Designing a nanobody against dihydroneopterin aldolase/epimerase

This site, on a dihydroneopterin aldolase/epimerase domain-containing protein from Alphaproteobacteria, poses a problem of mixed chemistry. A short helix and its adjoining loops put aliphatic and aromatic side chains right beside an acid and a base, so a binder has to cover the greasy surface without stranding either charge. All the structures and binding effects here come from computation, and none has been measured.

Target: MQPLARPLPHPLPDAQPRDAGQVVLVVRDLVVTTLIGIYDYEYVKPQRLRLNLELALTADTDRPWTHADLVATASQIVTEGHTNLLECLAERLATALLSDGRAAMALIRLEKLDAFAECEAVGVEIVRAA

Starting nanobody: QVQLQESGGGLVQAGGSLRLSCATSTHLSSFRAVAWFRQAPGKEREFVAVLALRDGITDYANSVKNRFTISRDNAKNTVYLQMNSLKPEDTAVYYCAALPRGPGPGYTYKDMNWGQGTQVTVSS

Numbering is sequential along each chain, with no antibody scheme applied. At the start, the nanobody's F37, F47, V50, L99 and M112 gather around target V44, while V50 and I57 meet target Y41. Binder R32 and D59 form salt bridges with target D40 and K45, respectively. In CDR3, Y109 lies against target L35 and G81, and K110 hydrogen-bonds to the backbone of target E80. Each step makes substitutions in the best design so far and is compared with it.

Step 1. The predicted effect of A52Y/R54Y/Y109A is much weaker binding. In CDR2, A52 only grazes target D40 and Y41, and R54 grazes D40, while Y109 covers L35 and G81. The variant has no reliable pose. Two new rings may crowd the helix as a third is removed from CDR3, but the effects cannot be separated.

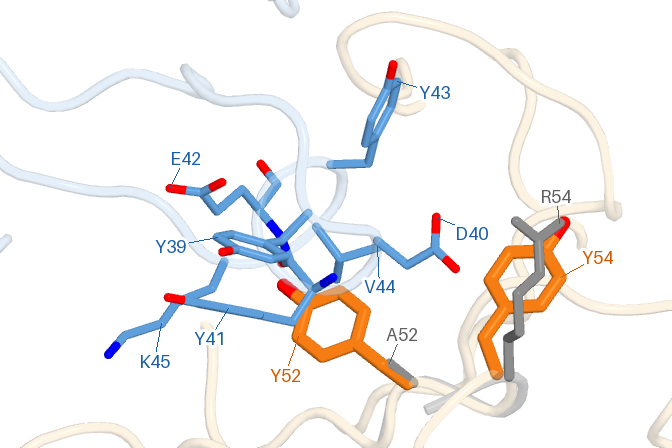
A52Y/R54Y overlaid on the earlier pose near target D40 and Y41, with old side chains gray, new ones orange and target residues blue. Only one of the repeated predictions is pictured each time, with dashes for its possible hydrogen bonds; only those that persist from model to model count as bonds in the text.

Step 2. With R32A/Y109L, the binder is expected to outbind the starting design. Alanine in CDR1 still touches target D40 but gives up the salt bridge and the contact with Y43. L109 keeps target L35 and trades G81 for V44, which binder F37 no longer touches. Elsewhere in CDR3, P103 gains target Y43, and G106 and Y107 form backbone-to-backbone hydrogen bonds with target H82. A better-seated loop may outweigh the lost charge pair. Both substitutions are carried forward.

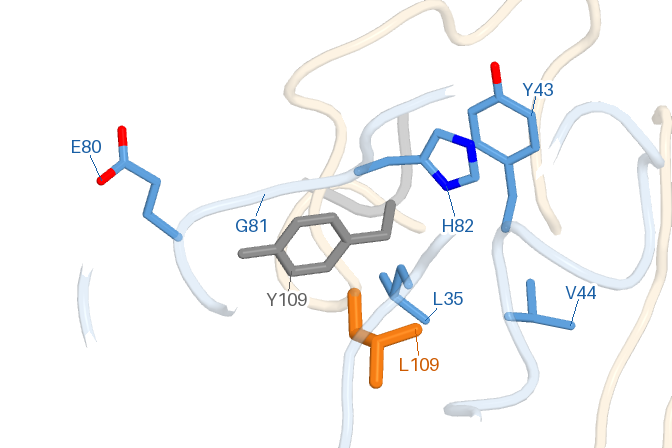
Y109L with target L35, V44 and G81.

Step 3. The A32G/R54T/G106L variant is predicted to be far less able to bind. Beforehand, A32 touches target D40, R54 now forms a salt bridge with it, and G106 bonds to the H82 backbone. The variant cannot be placed with confidence. Plausibly D40 is left without a partner, or the loop needs glycine's conformational freedom.

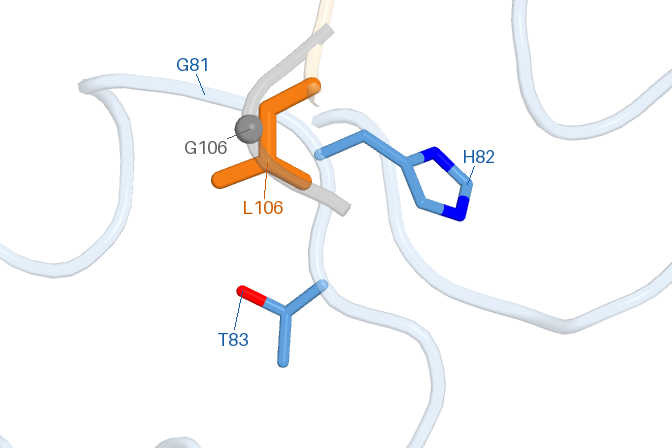
G106L overlaid on the earlier pose beside target G81, H82 and T83.

Step 4. For L109F, the computed verdict is a loss. Phenylalanine keeps leucine's contacts with target L35 and V44 and adds P46, so the contacts alone do not explain it. A branched aliphatic side chain may simply fit here better than a flat ring. Leucine stays.

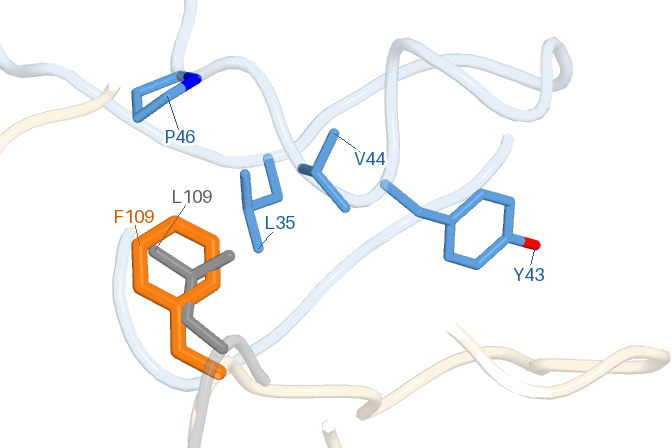
L109F among target L35, V44 and P46.

Step 5. The predicted affinity with A35R/G106D/Y107L falls far below that of the best design so far. Binder A35 sits against target V44, G106 and Y107 hold the H82 backbone, and Y107 also leans on Y43. No dependable pose emerges. Forcing a long, charged arginine against valine is one plausible cause, and losing the glycine is another.

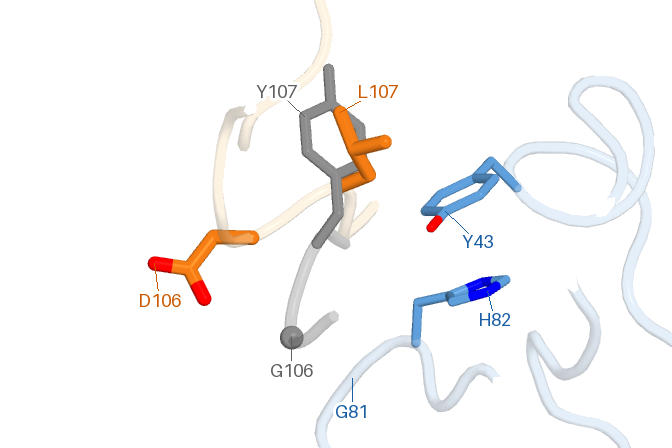
Y107L/G106D overlaid on the earlier pose near target Y43, G81 and H82.

Step 6. Under M112R, the modelled interaction is strongly disfavored. Methionine in CDR3 rests on target V44, and with arginine the complex has no convincing pose. This substitution stands alone, so the inference is more direct: valine offers nothing to compensate a charge brought into its nonpolar surroundings.

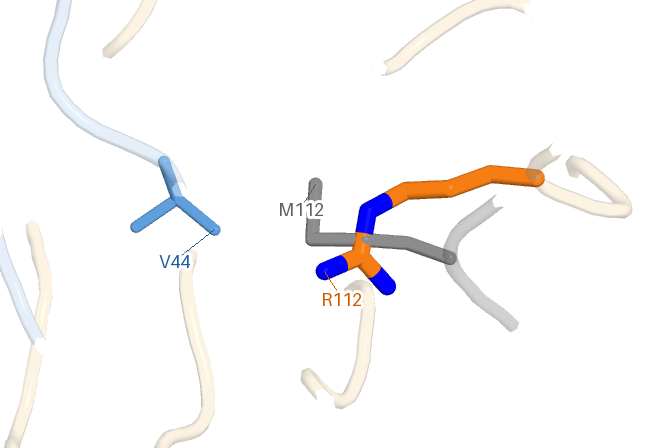
M112R beside target V44.

Step 7. The predicted effect of Y107S is stronger binding. Serine keeps both the contact with target Y43 and the backbone hydrogen bond to H82. The ring is evidently dispensable, although unchanged contacts do not tell us why removing it helps. S107 is carried forward.

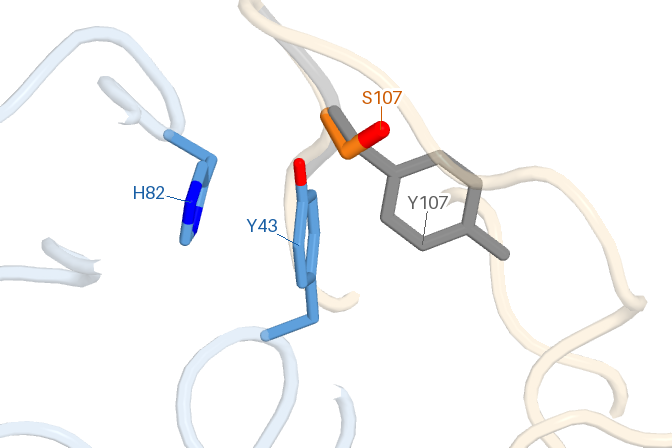
Y107S with target Y43 and H82.

Step 8. With A52L/L99A, the binder is expected to fall well short of the best design so far. A52 has only glancing contact with target D40 and Y41, whereas L99 in CDR3 covers Y43 and V44. The variant finds no reliable pose. It may add bulk where there is little room while hollowing out a hydrophobic contact.

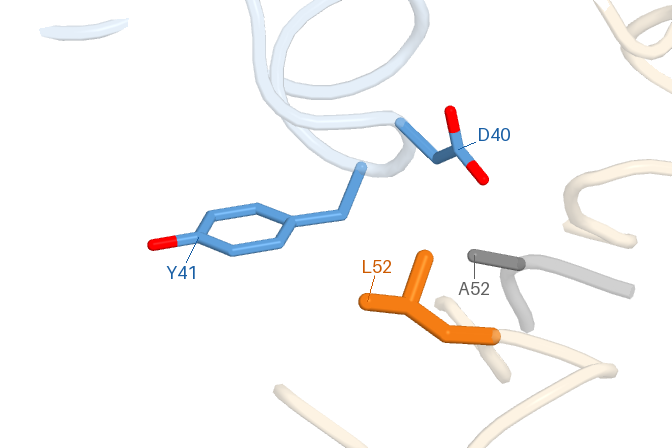
A52L next to target D40 and Y41.

Step 9. The A32R/A35W/L99I variant is predicted to bind much less well. The original residues touch target D40, V44 and the Y43/V44 pair, respectively, and their replacements cannot be confidently placed. Arginine has already been accommodated at 32, so I suspect the bulky tryptophan or the β-branched isoleucine, both aimed at V44.

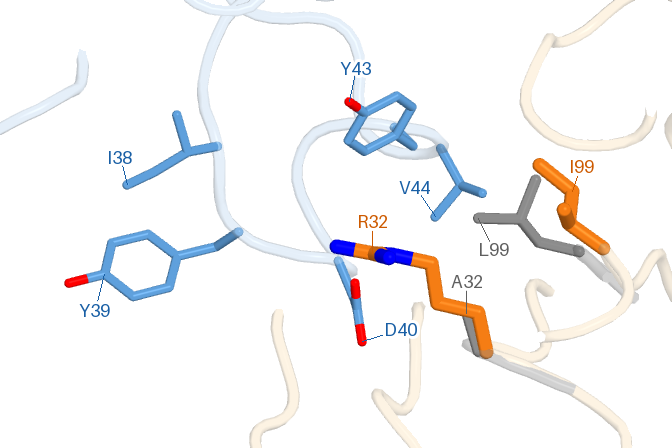
A32R/L99I overlaid on the earlier pose near target D40, Y43 and V44.

Step 10. For R54H/P105H, the computed verdict is a heavy loss. In the best design so far, R54 only brushes target D40, and P105 skims Y43, H82 and N84. Such light contacts hardly explain why the variant lacks a credible pose. Proline may matter by constraining the shape of CDR3.

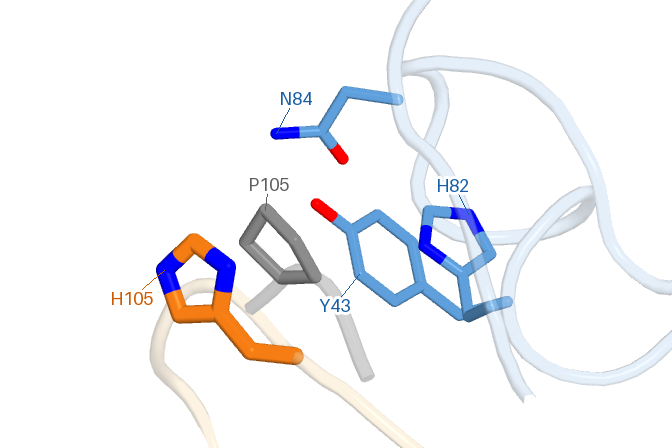
P105H near target Y43, H82 and N84.

Step 11. The predicted affinity with A32V/A52D/L99M trails that of the best design so far by a wide margin. A32 and A52 both lie near target D40, and L99 covers Y43 and V44. The variant's placement is uncertain. Aspartate at 52 could repel D40, though either of the other substitutions might also disturb the fit.

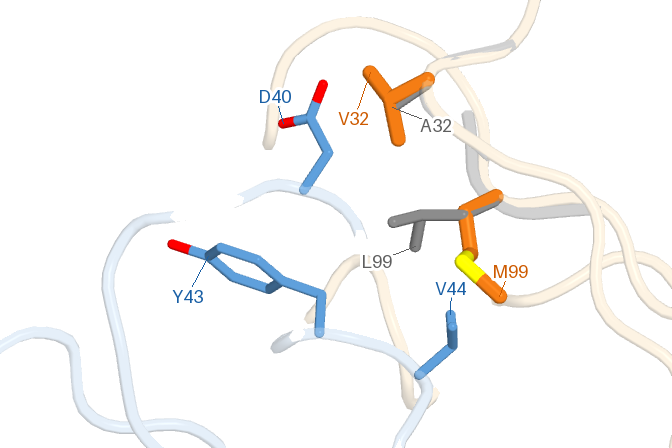
L99M/A32V overlaid on the earlier pose near target D40, Y43 and V44.

Step 12. Under A52T/D59P/P105H, the modelled interaction is strongly disfavored. T52 sits more firmly on target D40 and Y41 than alanine does, and H105 exchanges proline's light contacts for a hydrogen bond to target R92. P59 touches Y41 and K45 but cannot keep the salt bridge to K45. Binder A32 also loses D40, and I57 loses Y41. The new contacts apparently do not repay these losses.

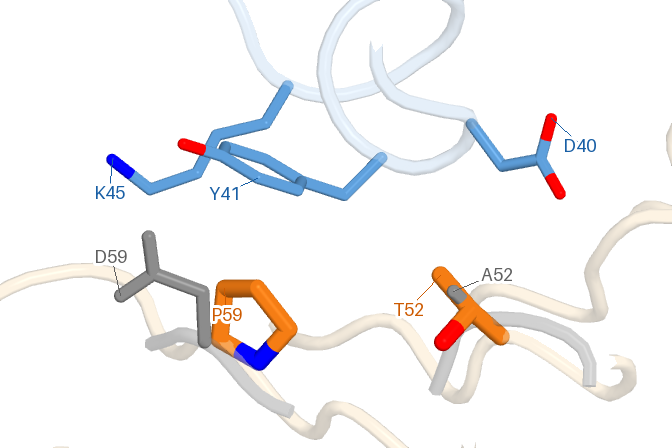
D59P/A52T with target D40, Y41 and K45.

Step 13. The predicted effect of I57F/D59Q/L109D is much weaker binding. I57 normally rests on target Y41, D59 pairs with K45, and L109 spans L35 and V44. No trustworthy pose results. Neutralizing the lysine's partner and putting a carboxylate between two aliphatic side chains both look costly, and the phenylalanine cannot be judged separately.

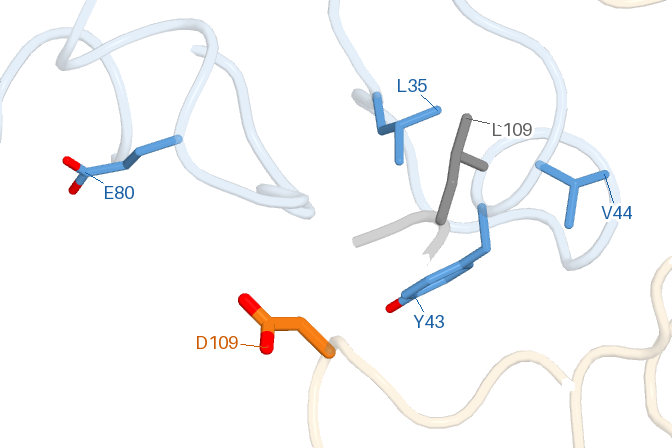
L109D overlaid on the earlier pose near target L35, Y43 and V44.

Step 14. With R54N/T108H, the binder is expected to underperform the best design so far. Asparagine, like arginine, just grazes target D40. T108 in CDR3 skims target L35, E80 and G81, whereas histidine settles against E80 and G81 and hydrogen-bonds to the E80 backbone. These gains do not account for the decline, which might reflect removing a positive charge near D40.

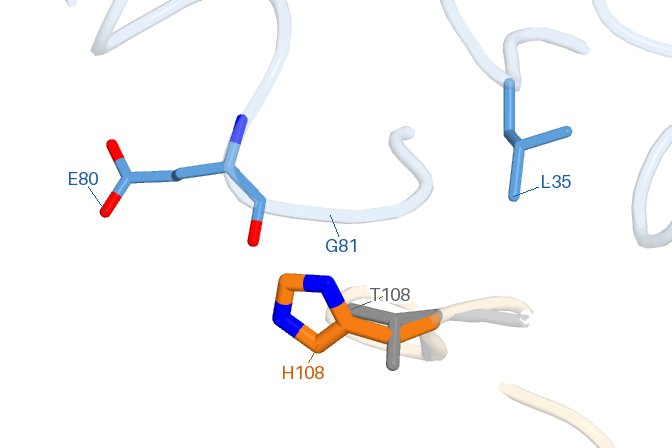
T108H with target L35, E80 and G81.

Step 15. The S107Q variant is predicted to bind about as well as its parent. Glutamine loses the contact with target Y43 but keeps the backbone hydrogen bond to H82. Tyrosine, serine and glutamine all make that bond, which suggests the main chain does the essential work here. Serine is retained.

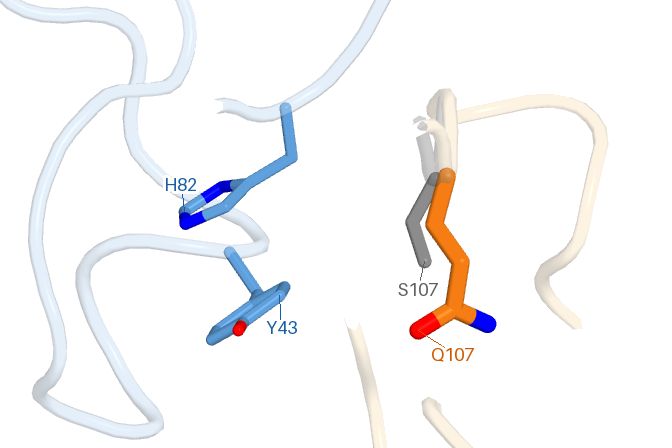
S107Q with target Y43 and H82.

Step 16. For P105D, the computed verdict is a large loss. Proline's faint contacts with target Y43, H82 and N84 give way to no persistent contact at all. Since this substitution is isolated, it strengthens the idea that proline shapes the loop leading into the H82 hydrogen bonds, though the added charge could also contribute.

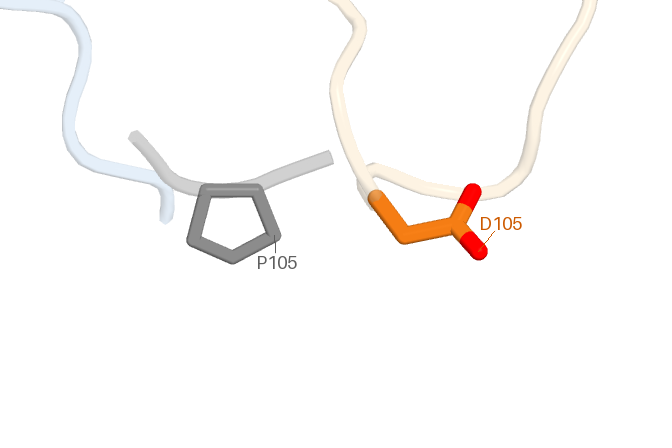
P105D, with the old binder overlaid on the new pose and no target residue close enough to draw.

Step 17. The predicted affinity with A32R/P100G/M112L far exceeds that of the best design so far. R32 restores its salt bridge to target D40, and L112 takes over methionine's contact with V44. Neither proline nor glycine at 100 holds the target steadily, so any effect there is probably conformational. Binder L99 gains D40, while P103 and S107 release Y43. The salt bridge is an attractive explanation, but no substitution can take the credit alone. All three are kept.

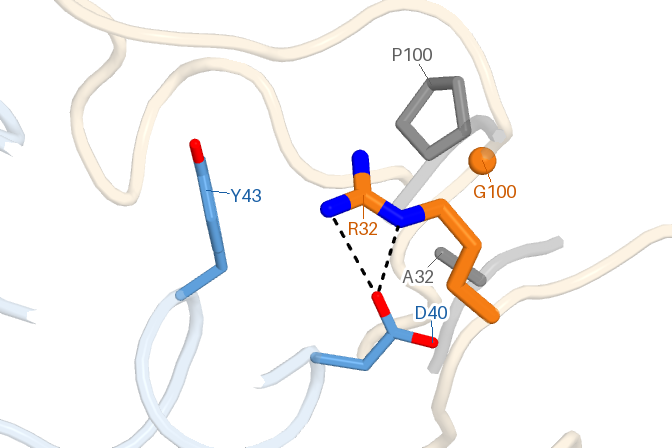
A32R/P100G near target D40 and Y43.

The step 17 design is the best overall, with a confidently modelled interface and far better predicted binding than the start. With R32 restored, it differs from the starting nanobody by P100G/Y107S/Y109L/M112L.

Final nanobody: QVQLQESGGGLVQAGGSLRLSCATSTHLSSFRAVAWFRQAPGKEREFVAVLALRDGITDYANSVKNRFTISRDNAKNTVYLQMNSLKPEDTAVYYCAALGRGPGPGSTLKDLNWGQGTQVTVSS

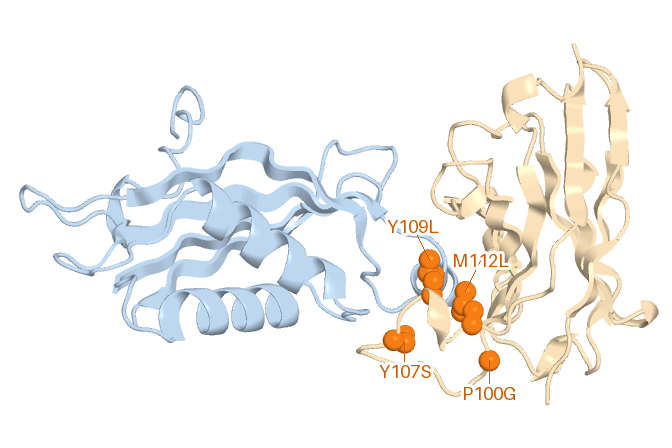
The whole final complex, with the target pale blue, the binder pale orange and side chains that differ from the start as orange spheres.

The predictions favor a close-fitting hydrophobic center with complementary charges on either side. Target V44 is surrounded by binder A35, V50, L109 and L112, all aliphatic, with L109 also reaching target L35. Binder V50 and I57 cover target Y41, L99 covers Y43, and F47 lies on K45 and P46. Target D40 is met by arginines at 32 and 54, and K45 by aspartate at 59. Along CDR3, the favored arrangement is P105, G106 and a small residue such as serine at 107, with the last two bonding to the backbone of target H82.

The clearest things to avoid, each predicted to hurt on its own, are arginine at 112, phenylalanine in place of L109 and aspartate in place of P105. Enlarging A35 or A52, or replacing R54, D59, L99 or G106, also accompanies predicted losses, but only in combinations, so those warnings are less certain. At this site, extra contacts alone are a poor guide to predicted binding.